# Fitting a minibinder to sarcosine oxidase subunit gamma

An arginine sits among tyrosine, methionine and leucine side chains on sarcosine oxidase subunit gamma from Alphaproteobacteria, placing a positive charge in largely greasy surroundings. That patch is part of the site covered by an 84-residue minibinder.

The target sequence: MADFALLHRPALADAKSGPFGAPSNAQRITLTALPEGHVLHVLSARGSGDLQDLIPRIGDGTPHAVRPYGPGQWFVIGDAPLSAAEIFGRTPLLDGKASIADQSHGRVRIGISGASVEAVLAKGTAVDLVVSNFPVGHSAMTLIGHISALISRTGEHSFELLVLRGFAASLWDELIEMSLEFGVDANFGS

The starting binder: GGKVRLLEDEDFVYIVMIVDGDIDVTKIPKGQSREVIEIVLEDILSELPEDSPEYREAKELLDSLPSSLSEEEFREYAERLRRS

The two are predicted to dock like this:
């Protein structure tokens, strides 16, 4: 009863897919339901000092998988699901300086990209997303419309949003609406 | 409507939140300080709409946690919740 991962249906399994909005052009947005994978919430212990070199060791080696969340807190994300045994196997790497909460079944990853992606996101967030102020590897908590999400830049024209599972479908629909001016291809990651 | 509950088994404490038939689960290994559970729950609260039933239930759960208890006392509290 305590492990829901084996019977878990993806939060966005019934989400709208296909093209929406303006006709195809170079400005079109790509919206992707990313693999739910793993979402590990890492919390520093009081007085642990600088953990910057330890936190990446929890990950799977994917570039930019460590997402700062707040003081002494990070998410470490990846595409492959992790079992309880794999998570416990990684905990000693933190040397007692931090704790792991497994949020893989409570938070959902959405990718959004395209040449006009900053203009689309600006309709819903007040975060300054200009690349010089928000480079690859940066994260910030924000509202997108009325939904809280952690926004992270993953490339020159790409971002990921991490959202509480219960609000993932609503955020997906909001992102489609925000993208209609430029057109959007909403798809499920393969 | 939503429900928020704290559950546990031999290895984990679980924060379970039900939103419109979907289940959000956070797994926290046992042996963590009580502050870990409080911080995770406070973070979830900060991301919930304040006027949602989920916010109210998570707030009630957080307010009911024995935030000033020793590690031993917190373990006993978690044991009682396991039986509910």
């Amino acid at each position: 009863m305590a492990d829901f991962a084996l019977l878990h249906r993806p939060a966005l399994a019934d989400a709208k897919s296909g093209p929406f909005g303006a006709p195809s052009n170079a400005q079109r947005i790509t919206l992707t339901a990313l693999p739910e994978g793993h979402v590990l919430h890492v919390l520093s212990a009081r007085g642990s000092g600088d953990l910057q070199d330890l936190i990446p060791r929890i990950g799977d080696g994917t570039p930019h998988a460590v997402r700062p969340y707040g003081p002494g807190q990070w998410f470490v994300i990846g595409d492959a699901p992790l079992s309880a045994a794999e998570i416990f196997g990684r905990t000693p790497l933190l040397d007692g300086k931090a704790s792991i909460a497994d949020q893989s079944h409570g938070r959902v990853r959405i990718g959004i990209s395209g040449a006009s992606v900053e203009a689309v996101l600006a309709k819903g967030t007040a975060v300054d997303l200009v690349v010089s102020n928000f480079p690859v590897g940066h994260s910030a908590m924000t509202l997108i419309g009325h939904i809280s999400a952690l926004i992270s830049r993953t490339g020159e024209h790409s971002f990921e949003l991490l959202v509480l599972r219960g609000f993932a479908a609503s955020l997906w629909d909001e992102l489609i609406e925000m993208s209609l001016e430029f057109g959007v291809d909403a798809n499920f990651g393969s | 409507g939503g429900k928020v509950r704290l559950l546990e088994d031999e290895d984990f404490v679980y924060i379970v939140m039900i939103v419109d038939g979907d289940i959000d689960v956070t797994k926290i290994p046992k042996g963590q300080s009580r502050e870990v559970i409080e911080i995770v729950l406070e973070d979830i609260l900060s991301e919930l709409p304040e006027d949602s039933p989920e916010y109210r239930e998570a707030k009630e759960l957080l307010d009911s946690l024995p935030s000033s208890l020793s590690e031993e006392e917190f373990r006993e509290y978690a044991e009682r919740l396991r039986r509910s």

Nothing here has been assayed, and all structures and effects on binding are a model's predictions. Each variant carries replacements chosen by a script and is compared with the parent, the best design up to that point. Residues belong to the binder unless marked as the target's.

## The paired strand and its surroundings

In the starting design, the binder's third strand pairs with the target's backbone, while its first helix lies across the target's sheet.

The first variant, glycine in place of Asp11, scores about level with the parent. This loop aspartate only grazes the target's Phe88, and losing so faint a contact appears to cost little.

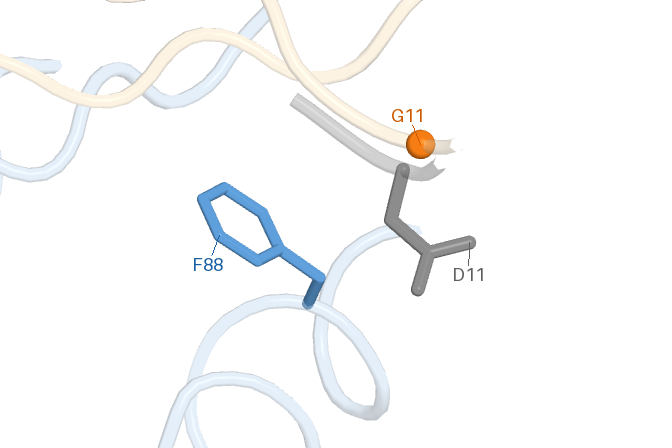
Glycine in place of Asp11, with the old residue in gray, the new in orange and the target's Phe88 in blue. Throughout, dashed lines are the polar contacts of just the one model drawn; only those that persist from model to model count as bonds in the text.

Isoleucine in place of Thr26, alanine in place of Ile37 and serine in place of Glu60 bring a large predicted loss. Position 26 still rests against the target's Gln103, and the other two make no lasting contact. Nearby, Asp24 trades hydrogen bonds to the backbone of the target's Arg165 and Gly166 for a salt bridge with that arginine. No single replacement can be blamed.

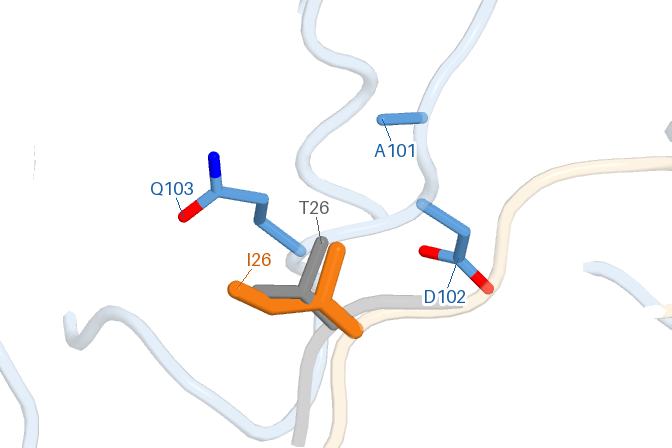
Isoleucine in place of Thr26, beside the target's Ala101, Asp102 and Gln103.

With valine in place of Lys27, histidine in place of Gln32 and glutamate in place of Ile44, predicted affinity decreases sharply. Valine keeps the backbone hydrogen bond to the target's Asp102 but loses lysine's packing there. Histidine touches the target's Ser99 without glutamine's hydrogen bond, and glutamate brings a charge near the target's greasy Leu164. Any of these could contribute, and the binder shifts position.

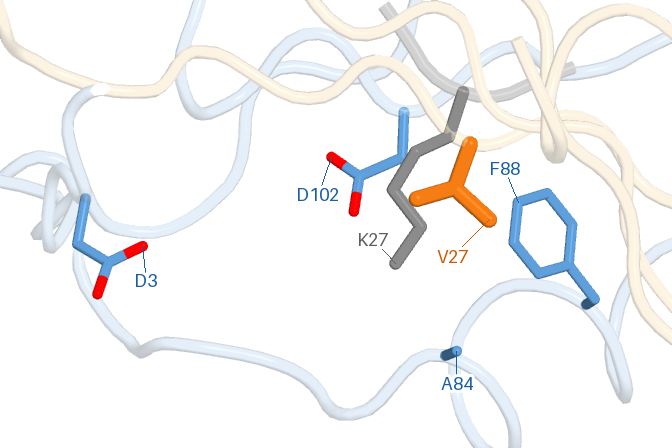
Valine in place of Lys27, near the target's Asp3, Phe88 and Asp102.

Phenylalanine in place of Tyr14, asparagine in place of Lys27 and tyrosine in place of Ile39 together score far below the parent. Previously, Lys27 met the target's Asp102 and Ile39 the target's Leu43. The variant cannot be placed reliably, so there are no new contacts to explain the loss.

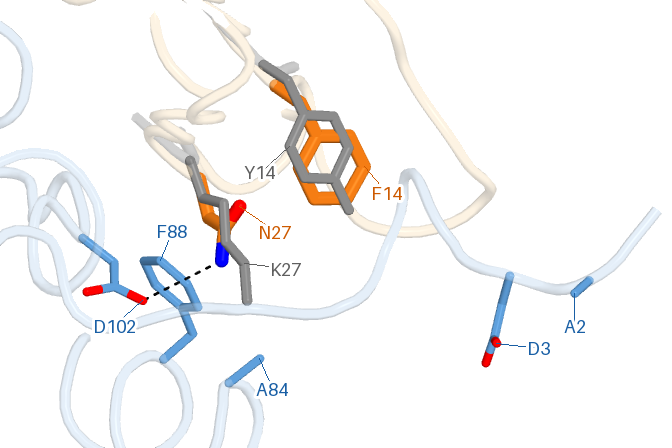
Asparagine in place of Lys27 and phenylalanine in place of Tyr14, with the target's Asp3, Phe88 and Asp102.

Asparagine in place of Gln32 leaves predicted affinity essentially unchanged. The shorter amide still hydrogen-bonds to the target's Ser99, which seems sufficient even though Lys27 loses its packing against the target's Asp102.

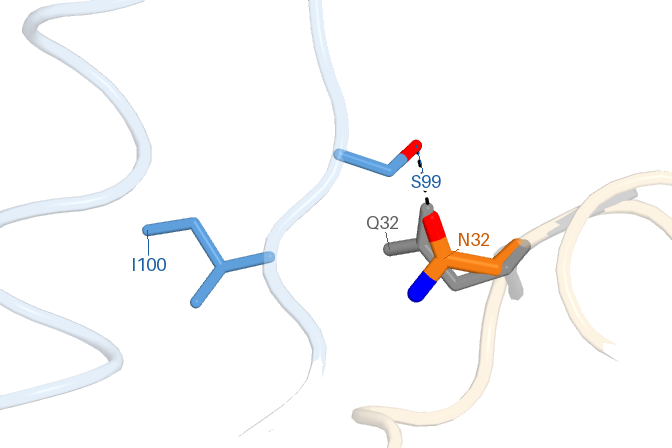
Asparagine in place of Gln32, beside the target's Ser99 and Ile100.

## The helix, the strand and the loop between them

Combining asparagine in place of Asp11, valine in place of Ile23 and aspartate in place of Glu47 is computed to be strongly unfavorable. Glu47 forms a salt bridge with the target's Arg107, the arginine in the greasy patch. Aspartate keeps that bridge but, being one carbon shorter, no longer reaches the target's Tyr69 or Met141. Backbone hydrogen bonds from positions 23 and 25 also disappear, so reach may be only part of the reason.

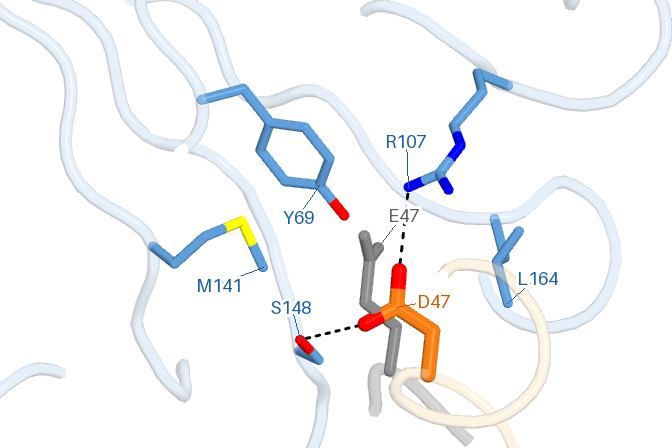
Aspartate in place of Glu47, among the target's Tyr69, Arg107, Met141, Ser148 and Leu164.

Lysine in place of Ile28 gives a large predicted loss on its own. The isoleucine only brushes the target's Ala101, yet with lysine no dependable binding arrangement emerges. Perhaps a hydrophobic side chain is needed here to hold the strand in position.

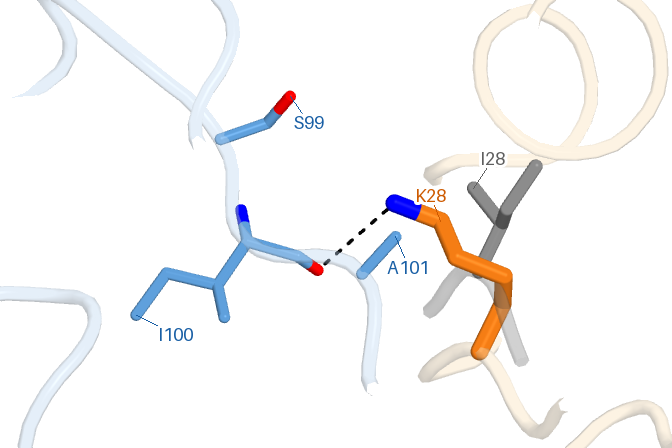
Lysine in place of Ile28, near the target's Ser99, Ile100 and Ala101.

Proline in place of Lys30 scores far below the parent. Neither residue stays in contact with the target, but the binder moves and loses hydrogen bonds, including one between Val25 and the target's His105. Proline restricts the backbone and may bend this loop enough to misalign strand and helix.

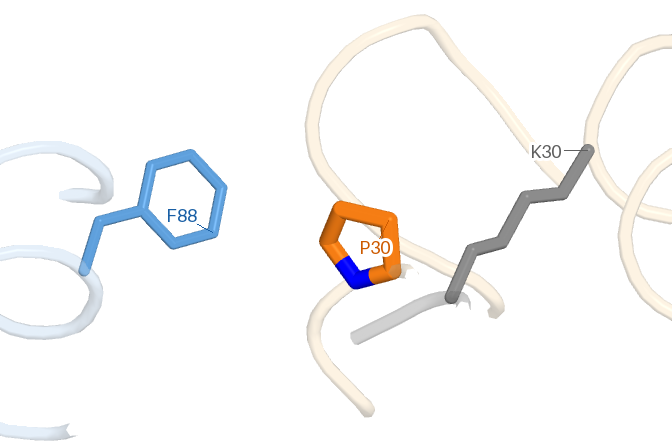
Proline in place of Lys30, with the target's Phe88.

Predicted affinity decreases with glycine in place of Val19, proline in place of Asp20 and leucine in place of Val36. The leucine adds a contact with the target's Leu43, while glycine gives up valine's contact with the target's Gly166. That lost packing, or the altered backbone preferences of adjacent glycine and proline, may outweigh the addition.

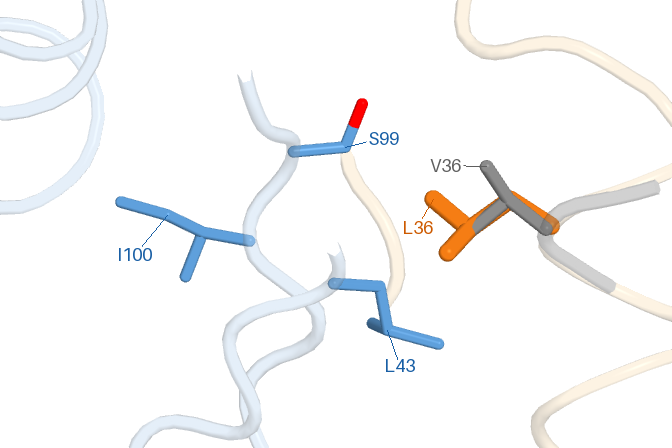
Leucine in place of Val36, beside the target's Leu43, Ser99 and Ile100.

Leucine in place of Val19, valine in place of Ile37 and glutamine in place of Ile39 are computed to be roughly neutral. Leucine only skims the target's Gly166, and position 37 remains off the interface. Glutamine leans on the target's Leu43 as isoleucine did, suggesting that position 39 tolerates a polar tip. The starting design is still the parent.

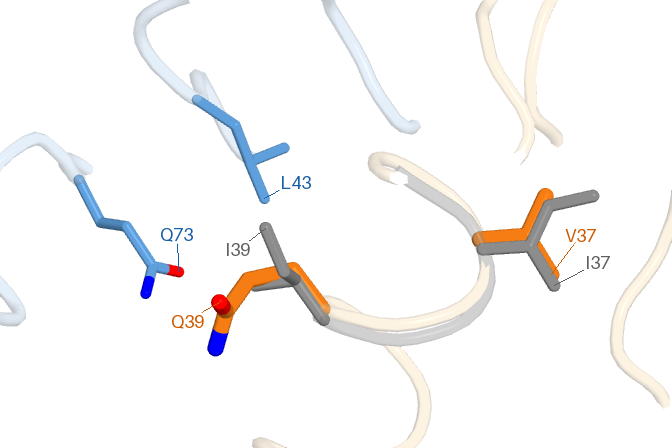
Glutamine in place of Ile39 and valine in place of Ile37, with the target's Leu43 and Gln73.

## The second and third strands

Proline in place of Ile18 produces a large predicted gain and is carried forward in a new parent. Neither residue has a lasting target contact. Elsewhere, Asp22 settles against the target's Arg165 and Gln32 against the target's Thr91, while Ile23 and Asp24 lose hydrogen bonds to that arginine. The contacts do not readily explain the gain; proline may favor a backbone shape that suits the site.

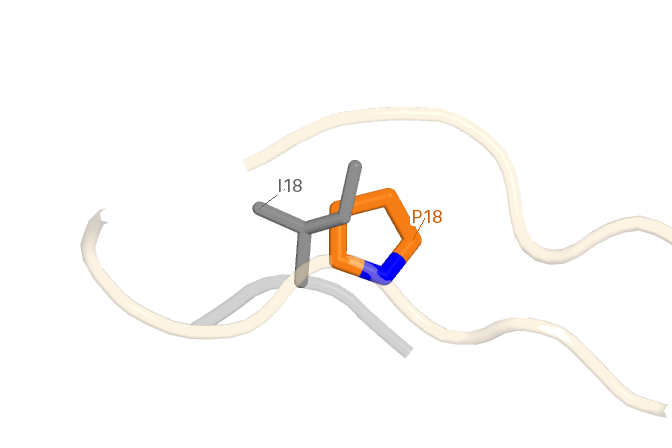
Proline in place of Ile18, with no target residue near enough to show.

Leucine in place of Pro29 is computed to be strongly unfavorable. It keeps proline's contact with the target's Phe88 and also reaches the target's Thr91, but Val25 loses its backbone hydrogen bond to the target's His105. Proline's rigidity may matter more to strand pairing than extra packing does.

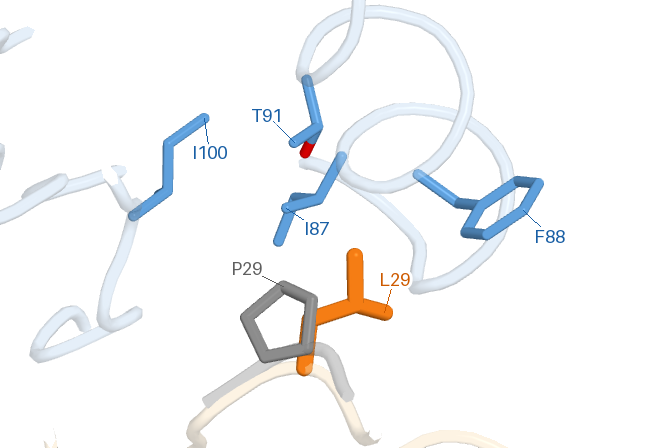
Leucine in place of Pro29, among the target's Ile87, Phe88, Thr91 and Ile100.

A variant with glycine in place of Phe12, aspartate in place of Val19 and leucine in place of Ile23 scores far below the parent. Its position on the target is too uncertain to interpret. Plausible causes include removing the ring that covered the target's Ala84 and Phe88, and putting a charge where valine met the target's Gly166.

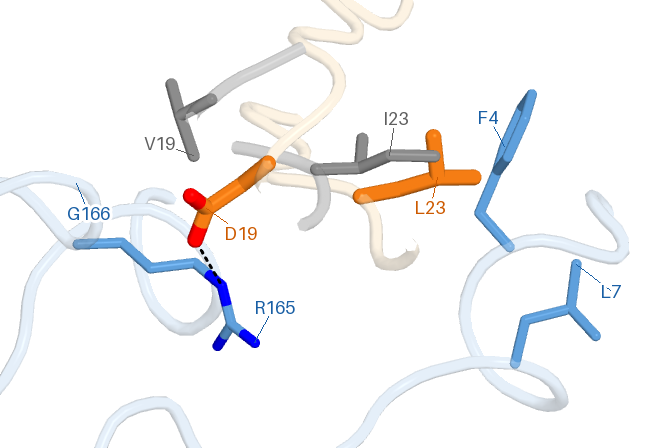
Leucine in place of Ile23 and aspartate in place of Val19, with the target's Phe4, Leu7, Arg165 and Gly166.

With leucine in place of Val19, glutamate in place of Asp22 and arginine in place of Lys27, predicted affinity increases, and all three join Pro18 in the parent. Leucine extends beyond the target's Gly166 to its hydrophobic Leu164 and Phe167. Glutamate retains the salt bridge to the target's Arg165 and adds contacts with the target's Ala11 and Gly166.

Arg27 preserves the backbone pairing, lies against the target's Leu6 and uses its broad, charged tip to bridge the target's Asp3 and Asp102. Each change looks chemically suitable, but none is isolated, and Leu19 appeared earlier in a neutral combination.

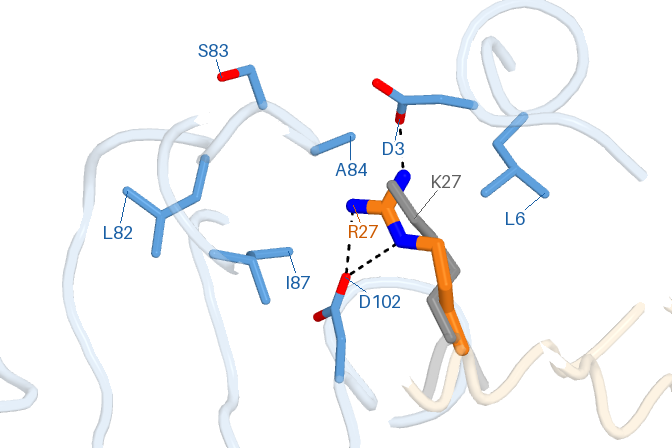
Arginine in place of Lys27, with the target's Asp3, Leu6 and Asp102.

Valine in place of Ile23 makes no appreciable difference to predicted affinity. Both side chains make only glancing contact with the target's His105 and Arg165, so the extra carbon seems dispensable.

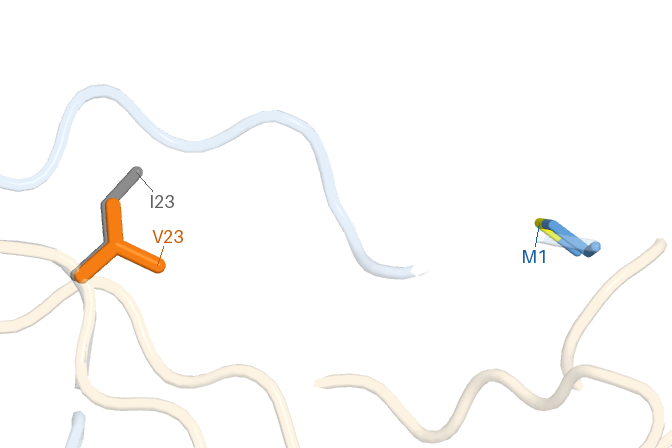
Valine in place of Ile23, with the target's Met1.

## Across the loops, strands and helix

Valine in place of Ile23, now with asparagine in place of Gln32 and lysine in place of Glu50, scores on a par with the parent. Position 32 exchanges a hydrogen bond to the backbone of the target's Ile100 for one to the target's Ser99, which Val36 stops touching. This looks like an even trade, and position 50 stays clear of the interface.

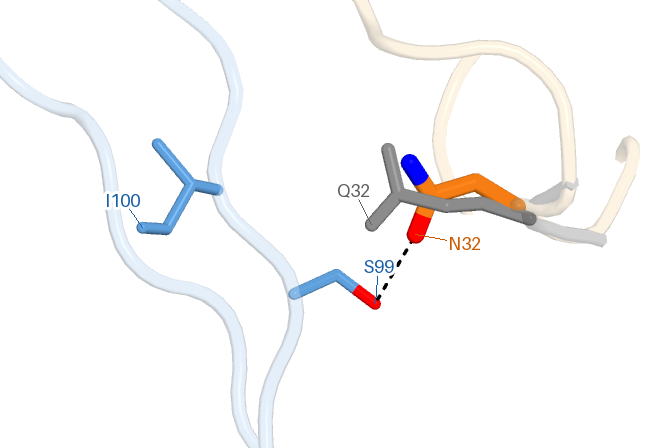
Asparagine in place of Gln32, next to the target's Ser99 and Ile100.

Leucine in place of Lys3, valine in place of Ile23 and aspartate in place of Ser70 yield neither a predicted gain nor a loss. Loop positions 3 and 70 have no persistent target contact before or after, and position 23 remains marginal, so the parent stands.

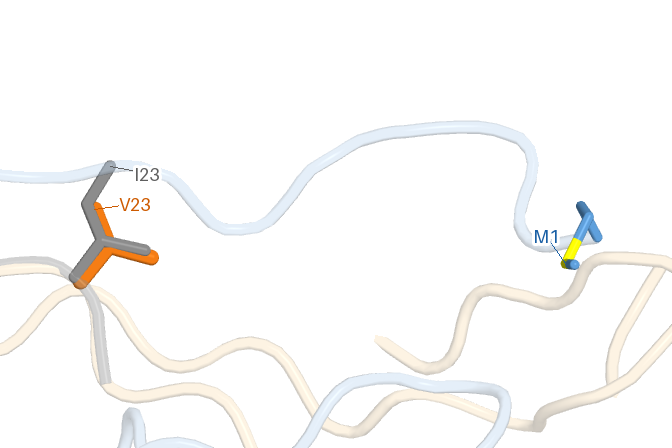
Valine in place of Ile23, shown with the target's Met1.

Aspartate in place of Leu19, valine in place of Thr26 and lysine in place of Glu47 lead to a large predicted loss. Aspartate forms a salt bridge with the target's Arg165 but surrenders leucine's hydrophobic contacts, while valine still meets the target's Gln103. Lysine keeps a hydrogen bond to the target's Tyr69 but sets a positive charge beside the target's Arg107. Repulsion and lost packing are both likely contributors.

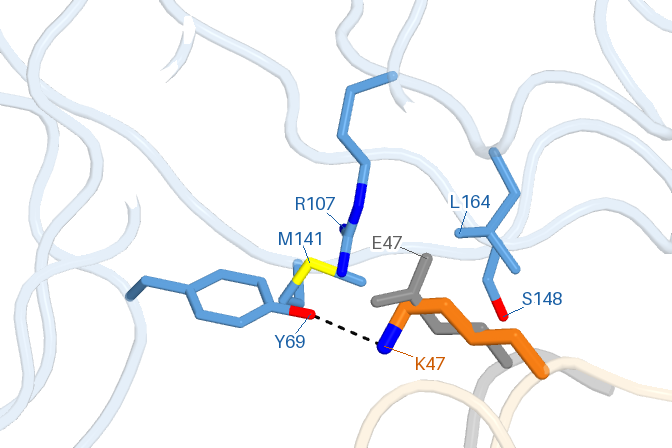
Lysine in place of Glu47, among the target's Tyr69, Arg107, Met141, Ser148 and Leu164.

## What this target wants from a binder

The best design carries Pro18, Leu19, Glu22 and Arg27. It scores far above the start, and its interface is predicted with confidence.

Its sequence: GGKVRLLEDEDFVYIVMPLDGEIDVTRIPKGQSREVIEIVLEDILSELPEDSPEYREAKELLDSLPSSLSEEEFREYAERLRRS

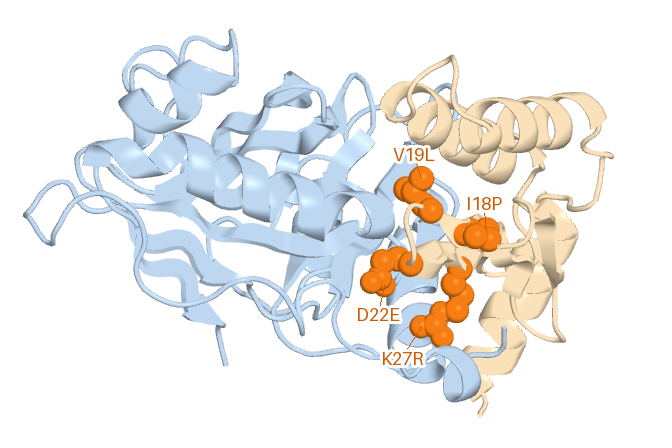
The whole final complex, with the target in pale blue, the binder in pale orange and side chains that differ from the start as orange spheres.

The predictions favor a strand whose backbone pairs with the target's Asp102, His105 and Gly106 through positions 25 and 27. Long, complementary charges flank that pairing: glutamate at 22 for the target's Arg165, and arginine at 27 for the target's Asp3 and Asp102. On the helix, glutamate at 47 has both the charge for the target's Arg107 and the reach for its neighbors.

Hydrophobic side chains complete the modelled fit, with Phe12 on the target's Phe88, and Leu19 and Leu48 on the target's Leu164 and Phe167. These charge and packing preferences are inferred from contacts and combined replacements. Single replacements give firmer support for proline at 18 and 29, and show that either amide serves at 32 and either isoleucine or valine at 23.

The predictions argue against lysine at 28, leucine at 29 and proline at 30. More tentatively, they disfavor glycine at 12, glycine or aspartate at 19, short uncharged side chains at 27, and a shortened or reversed charge at 47.